A phenylalanine at the end of a helix, followed by a loop carrying a glutamate and an aspartate, marks the site examined here on a HIT domain-containing protein from Pseudomonadota. The binder is a nanobody of 118 residues. All structures and binding outcomes below are computed, and none is measured.

Target sequence: MAFELAPELQRDCIELATWPLCKVLLMNDCQYPWFILVPQVEGLREIIDLDAQQQLLFWQESKQLSELLMSVFEPDKLNVAALGNMVPQLHVHHIARYVNDAAWPKPVWGVNPAQPYTEAQLVELKKALAL

Starting nanobody: EVQLVESGGGLVQPGGSLTLSCAASGFTGIFYNMAWYRQAPGKKRELVAGVASDGRTKYMDSVKGRFTISRDNAKNSVYLQMNSLRAEDTAVYYCAALGTDGGYYFYWGQGTLVTVSS

Computed backbone of the complex, before any changes:
């Protein structure tokens, strides 16, 4: 099957890694450490569309990403969400949140216009992630 | 311009100790996180220890109980006390800081070499 990232994700995100199940993306908005897992399976819309073995692998990769975010960013909270109204392809957000971030206590959607990373900022960020 | 400058690296025998220091200049706030990373030749850079502005700390498993991170917010400085050093601790150690002024940006020092060898 030919899996392909949705055009909106290709446009708005930076691809960081390809893991056994998921692509690991960075949302191009430097206001929040905002990462997305996209299972590389054609036709997925909901987490329950993954079979039982794929769901176990998905949550293992979500745990791996979450632990990375906790160690690198040491946030006050993680927000983990799948919101598919605009982009129906299954993608799961992992967002490091701080009590002083630009949207706290609201979800990050719809609060501020995105502020892209510069190339230099991406280089420095990738050093910390070591993906 | 923000600069992070490490010091304290060197050659030490197994079981020995070193203290690494990192001082930041050119930043007018308090960094949210400060951390030490290390990189051995041919390996990926890895987080060794981190400390938040409120004093919360984190350590990689292999250094827990041997290394202690601390920071001085007034000086924008971070320290790593390394005890019971082992050959596998040999690496270039990098200071890193997470700034939060207008976004979440990492700043890096140029590194200090620690060699643990007989």
């Amino acid at each position: 099957m030919a899996f392909e990232l949705a055009p909106e994700l290709q446009r708005d995100c930076i691809e960081l890694a390809t893991w056994p199940l998921c692509k690991v993306l960075l949302m191009n908005d430097c206001q929040y450490p905002w990462f997305i897992l996209v299972p590389q399976v054609e036709g997925l819309r909901e987490i329950i569309d993954l079979d039982a073995q794929q769901q176990l692998l998905f949550w293992q990769e979500s745990k791996q990403l979450s632990e990375l975010l906790m160690s690198v960013f040491e946030p006050d909270k993680l927000n983990v969400a799948a919101l598919g109204n605009m982009v129906p392809q299954l993608h799961v957000h992992h967002i490091a949140r701080y009590v002083n971030d630009a949207a706290w206590p609201k979800p990050v959607w719809g609060v501020n216009p995105a502020q892209p990373y510069t190339e230099a900022q991406l280089v420095e960020l990738k050093k910390a992630l070591a993906l | 311009e923000v600069q992070l400058v490490e010091s304290g690296g060197g050659l030490v025998q197994p079981g020995g100790s070193l203290t690494l220091s990192c001082a930041a200049s050119g930043f007018t706030g308090i960094f949210y996180n400060m951390a030490w990373y290390r990189q051995a030749p041919g390996k990926k850079r890895e987080l060794v220890a981190g400390v938040a502005s409120d004093g919360r700390t984190k350590y990689m498993d292999s250094v827990k109980g041997r290394f202690t991170i601390s920071r001085d917010n007034a000086k924008n400085s971070v320290y790593l006390q390394m005890n019971s050093l082992r050959a596998e601790d040999t690496a270039v150690y990098y200071c890193a800081a997470l700034g939060t002024d207008g976004g979440y940006y990492f700043y890096w020092g140029q590194g200090t070499l620690v060699t643990v060898s007989s």

Residues are numbered sequentially along each chain, not by an antibody scheme. At the start, that phenylalanine, target Phe73, lies against binder Leu98 and Phe106 of CDR3. In CDR1, binder Tyr32 and Asn33 hydrogen-bond to the backbone of target Glu74 and Phe73, respectively. Binder Tyr104 rests on the target loop from Cys30 to Pro33, and framework residues Tyr37 and Trp108 meet the target helix around Ala128. Each trial is compared with the parent sequence, meaning the best design up to that point.

In trial 1, it would seem that p.Arg56Asn leaves predicted affinity for the target lower. Binder Arg56, in CDR2, only grazes target Glu74, Pro75 and Asp76, and the variant cannot be placed reliably. A positive charge near this acidic loop may help even without close contact.

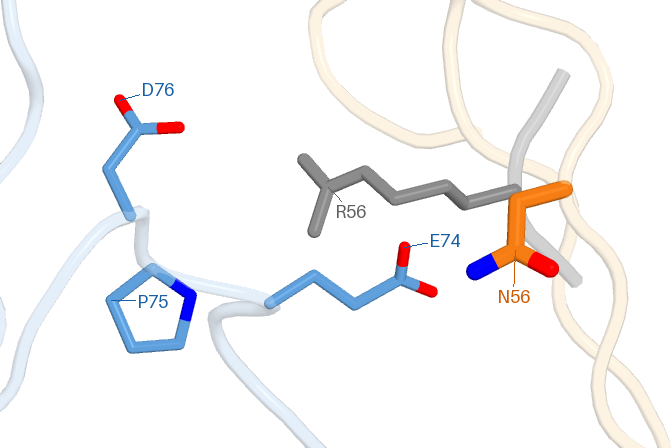
The p.Arg56Asn site, with the old side chain in gray, the new one in orange, and target Glu74, Pro75 and Asp76 in blue. Dashes in these pictures mark polar contacts in a single prediction; the text counts only contacts that most of the models share.

Were the binder to take on p.Leu98Trp, as in trial 2, the expected result would be a large loss of binding. Binder Leu98 sits against target Phe73, whereas the tryptophan variant has no well-defined position on the target. The indole is probably too bulky for this space.

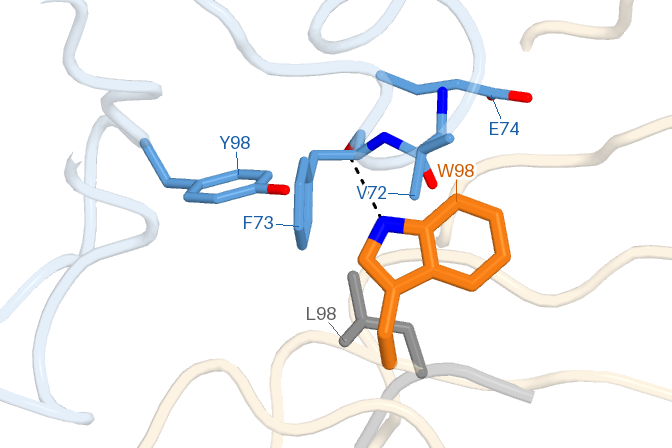
Close-up of p.Leu98Trp with target Val72, Phe73, Glu74 and Tyr98.

Introduced into the parent sequence in trial 3, p.Tyr104Ser produces a large loss in modelled binding. Binder Tyr104 forms a main-chain hydrogen bond with target Cys30 and lies against target Gln31, Pro33, Tyr98 and Asp101. The variant yields no dependable structure of the complex, but serine is presumably too small to cover that surface.

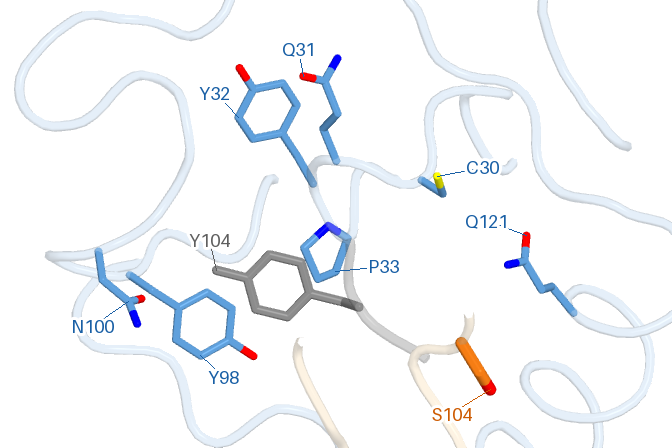
The p.Tyr104Ser variant laid onto the parent pose, with target Cys30, Gln31, Pro33 and Tyr98.

In simulations of the complex for trial 4, the p.Arg56Leu variant is predicted to bind far less favorably than the parent sequence. Arginine skirts target Glu74, Pro75 and Asp76; with leucine, the binding geometry is uncertain. A polar and a nonpolar replacement both fall short, which points to the charge as the useful feature.

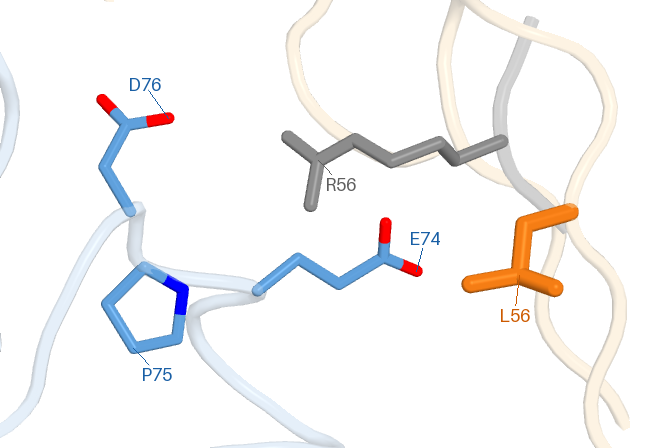
Close-up of p.Arg56Leu beside target Glu74, Pro75 and Asp76.

The p.Gly103Leu variant of trial 5 is expected to show weaker binding than the parent sequence. Binder Gly103, in CDR3, makes only glancing contact with target Cys30 and Gln31, and the variant has no trustworthy placement. A side chain here may crowd the loop or restrict a conformation that glycine allows.

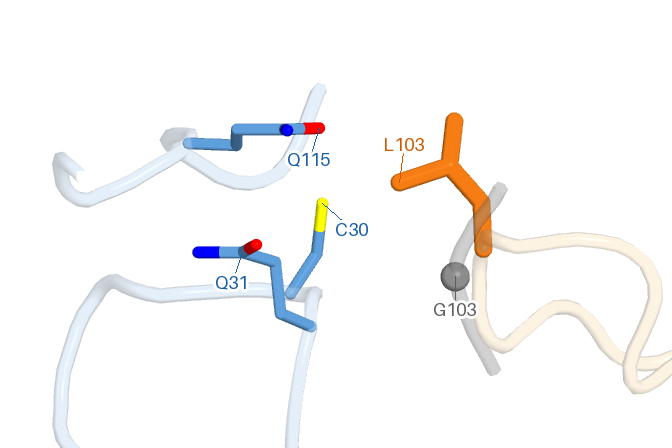
The p.Gly103Leu site with target Cys30, Gln31 and Gln115.

In trial 6, it would seem that p.Asn33Val leaves predicted affinity much higher. Valine gives up the asparagine's hydrogen bond to the backbone of target Phe73 but stays against target Glu74. Binder Ala52 now also meets Glu74, while binder Arg56 and Tyr37 gain hydrogen bonds to the backbone of target Glu74 and Ala128, respectively. Binder Lys58 leaves target Ser71, and binder Tyr104 leaves target Asp101. A compact nonpolar side chain is cheaper to bury than an amide and may let the surfaces settle better. The mutation is carried forward.

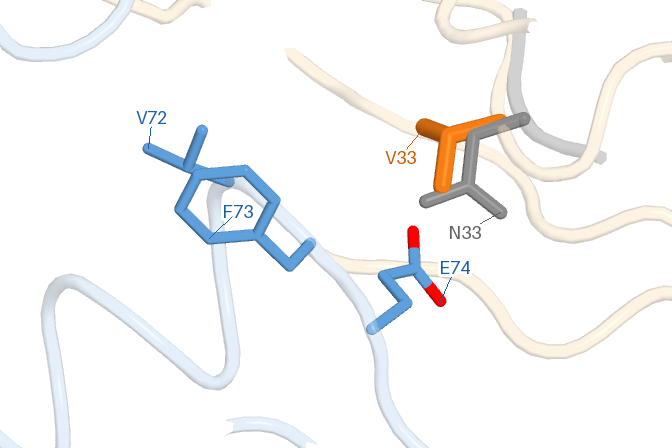
Close-up of p.Asn33Val with target Val72, Phe73 and Glu74.

Were the binder to take on p.Thr100Val, as in trial 7, the computed result would be essentially no change in binding. Binder Thr100 has no persistent target contact, whereas valine touches target Tyr98 and hydrogen-bonds through its backbone to target Asn100. Other contacts appear too, but those just gained by binder Tyr37, Ala52 and Arg56 disappear. The changes seem to cancel, and threonine stays.

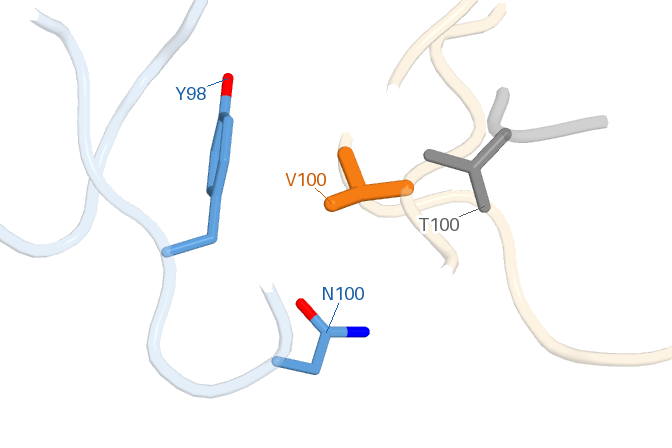
The p.Thr100Val site beside target Tyr98 and Asn100.

Introduced into the parent sequence in trial 8, p.Gly103Ile produces a loss in predicted binding. Isoleucine presses on target Cys30, which glycine only brushes, and binder Tyr105 loses its contact there. Binder Tyr104 shifts from target Tyr98 toward target Cys30, Tyr32 and Phe73. As with leucine, bulk at this position appears to disturb CDR3.

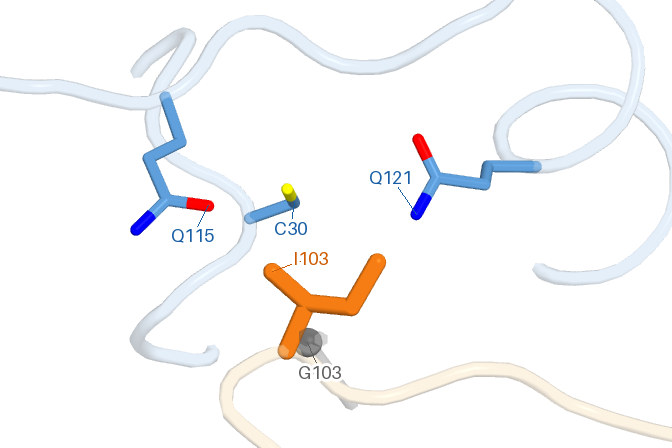
Close-up of p.Gly103Ile with target Cys30, Gln115 and Gln121.

In simulations for trial 9, the p.Tyr104Arg variant is computed to bind far less favorably than the parent sequence. The tyrosine bonds to the backbone of target Cys30 and covers target Gln31, Pro33 and Tyr98, while no reliable arrangement emerges for arginine. A long, charged side chain seems to be no substitute for the ring.

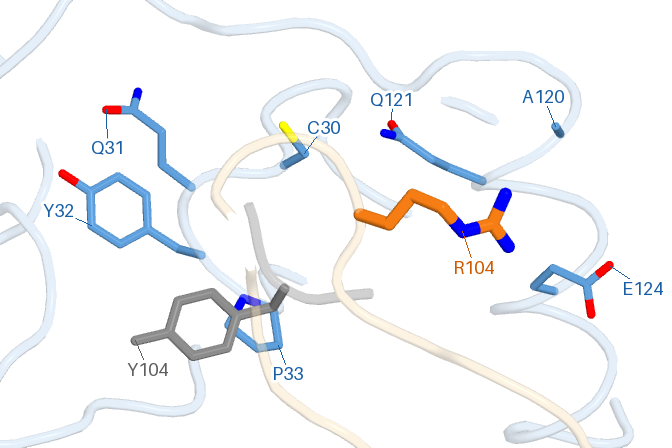
The p.Tyr104Arg variant laid onto the parent pose, with target Cys30, Gln31, Tyr32 and Pro33.

The p.Tyr32Arg variant of trial 10 is expected to show much stronger binding than the parent sequence. In the current parent, binder Tyr32 touches and hydrogen-bonds to target Asn100. Arginine instead forms a salt bridge with target Asp76, hydrogen-bonds to the backbone of target Glu74 and lies along target Tyr98. Binder Arg56 also trades its bond to the Glu74 backbone for a salt bridge with that residue. Pairing both acidic side chains of the loop probably explains the gain, and the mutation is carried forward.

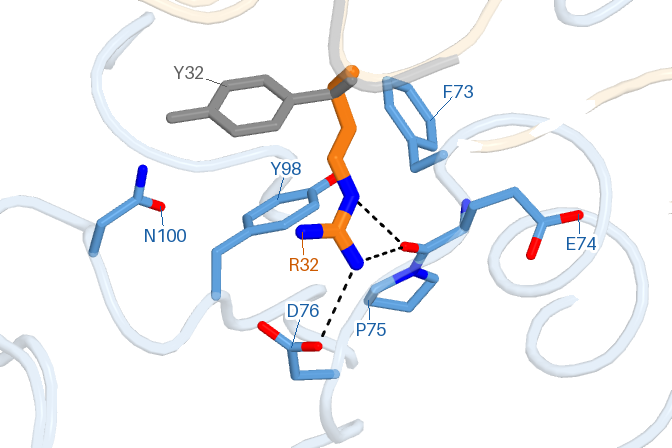
Close-up of p.Tyr32Arg with target Glu74, Asp76, Tyr98 and Asn100.

In trial 11, it would seem that p.Val33Leu leaves modelled affinity about where it was. Valine rests against target Glu74, whereas leucine only skims target Ser71, Val72 and Glu74. Among other shifts, binder Tyr104 loses its backbone bond to target Cys30, and binder Thr100 replaces it against target Tyr98. Either aliphatic residue appears acceptable, and valine is retained.

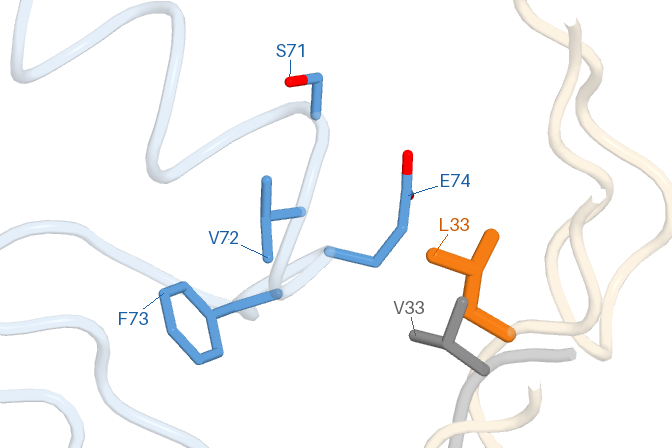
The p.Val33Leu site with target Ser71, Val72, Phe73 and Glu74.

Were the binder to take on p.Tyr105Phe, as in trial 12, the predicted result would be an improvement in binding. Both rings sit against target Cys30 and Gln121, so the contacts do not explain the difference. Possibly the hydroxyl costs something to desolvate and earns nothing in return. The mutation joins the parent sequence.

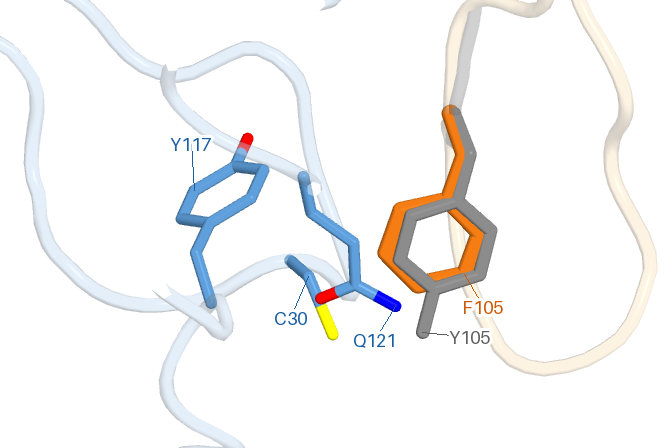
Close-up of p.Tyr105Phe with target Cys30, Tyr117 and Gln121.

Introduced into the parent sequence in trial 13, p.Lys58Gln produces no appreciable change in computed binding. Binder Lys58, in CDR2, now lies against target Ser71 and Glu74. Glutamine keeps the Ser71 contact and hydrogen-bonds to its backbone and to Glu74. These bonds may merely offset the loss of a positive charge near the acidic loop. Lysine stays.

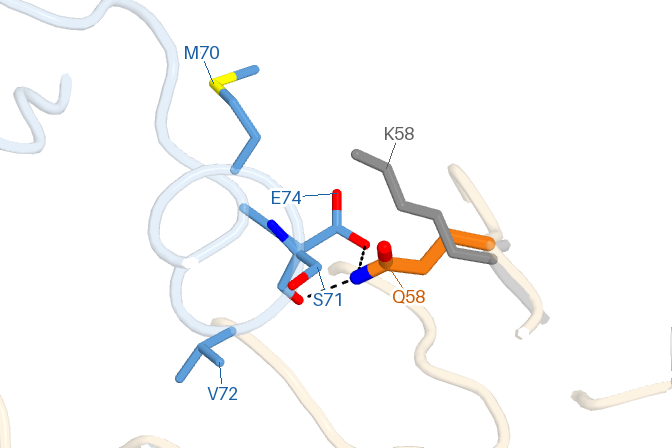
The p.Lys58Gln site with target Met70, Ser71, Val72 and Glu74.

In simulations for trial 14, the p.Phe105Ser variant is predicted to bind less favorably than the parent sequence. Serine does not maintain the ring's contacts with target Cys30 and Gln121, and neighboring binder Tyr104 loses both its backbone bond to Cys30 and its contact with target Tyr98. The ring probably supplies packing and steadies the loop.

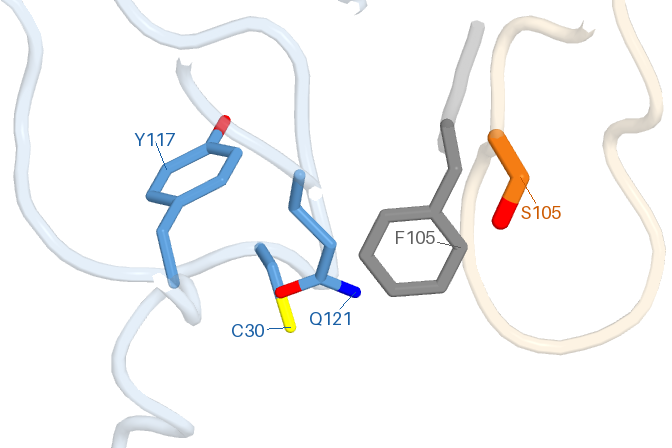
Close-up of p.Phe105Ser with target Cys30, Tyr117 and Gln121.

The p.Tyr104Arg variant, made from the updated parent sequence in trial 15, is expected to show much weaker binding. Arginine here reaches target Pro33 and Tyr98 and hydrogen-bonds to target Asn100, but lacks the tyrosine's backbone bond to target Cys30 and its contact with target Gln31. That bond is also lost in trial 11 with no net penalty, so the fit of the ring itself likely matters.

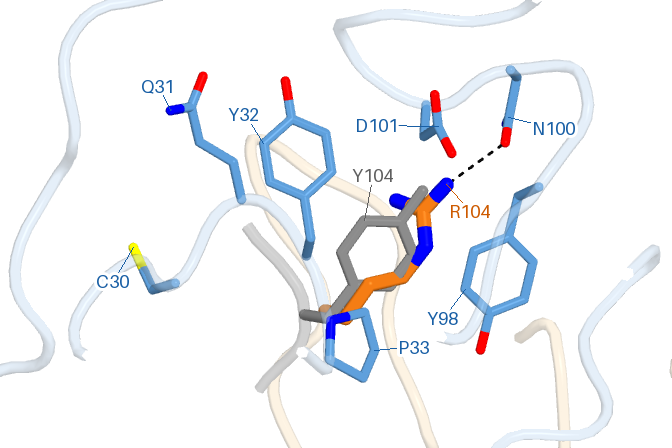
Close-up of p.Tyr104Arg with target Cys30, Gln31, Pro33, Tyr98 and Asn100.

In trial 16, it would seem that the reversion p.Arg32Tyr leaves predicted affinity much lower. The salt bridge to target Asp76, the bond to the backbone of target Glu74 and the contact with target Tyr98 all vanish, and tyrosine finds no lasting partner. Binder Lys58 also leaves target Ser71. The result supports a direct role for the arginine, which is retained.

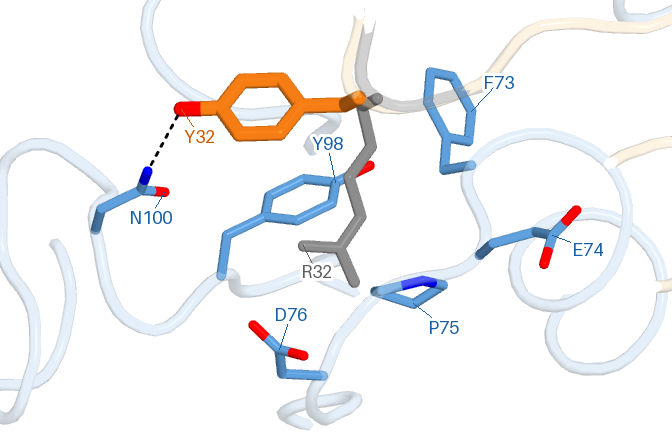
The p.Arg32Tyr site with target Glu74, Asp76, Tyr98 and Asn100.

The best design overall carries p.Tyr32Arg + p.Asn33Val + p.Tyr105Phe. It is predicted to bind far better than the starting nanobody, and its interface is modelled with confidence.

Final sequence: EVQLVESGGGLVQPGGSLTLSCAASGFTGIFRVMAWYRQAPGKKRELVAGVASDGRTKYMDSVKGRFTISRDNAKNSVYLQMNSLRAEDTAVYYCAALGTDGGYFFYWGQGTLVTVSS

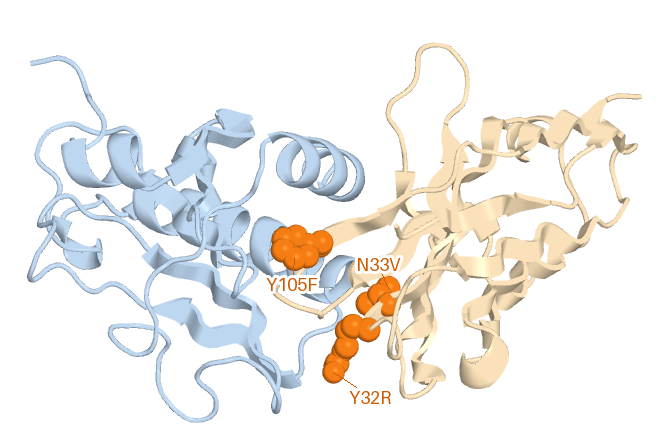
The whole final complex, with the target in pale blue, the binder in pale orange and the side chains that differ from the start as orange spheres.

Against this target, the predictions favor positive charge facing the acidic loop, with binder Arg32 paired to target Asp76 and binder Arg56 to target Glu74. Beside them, they favor valine or leucine at binder position 33. In CDR3 they favor aromatic rings, with Tyr104 over target Gln31, Pro33 and Tyr98, and Phe105 against target Cys30 and Gln121, together with Leu98 on target Phe73. Binder Phe106, Trp108 and Tyr37 cover the target's helical surface around Ala128, though their preferences are untested.

The predictions disfavor neutral replacements for either arginine, tryptophan at binder position 98, bulky residues in place of Gly103, serine or arginine at 104, and serine at 105. Added contacts at binder positions 58 and 100 bring no clear modelled gain, so a new bond is best weighed against what the rest of the interface gives up for it.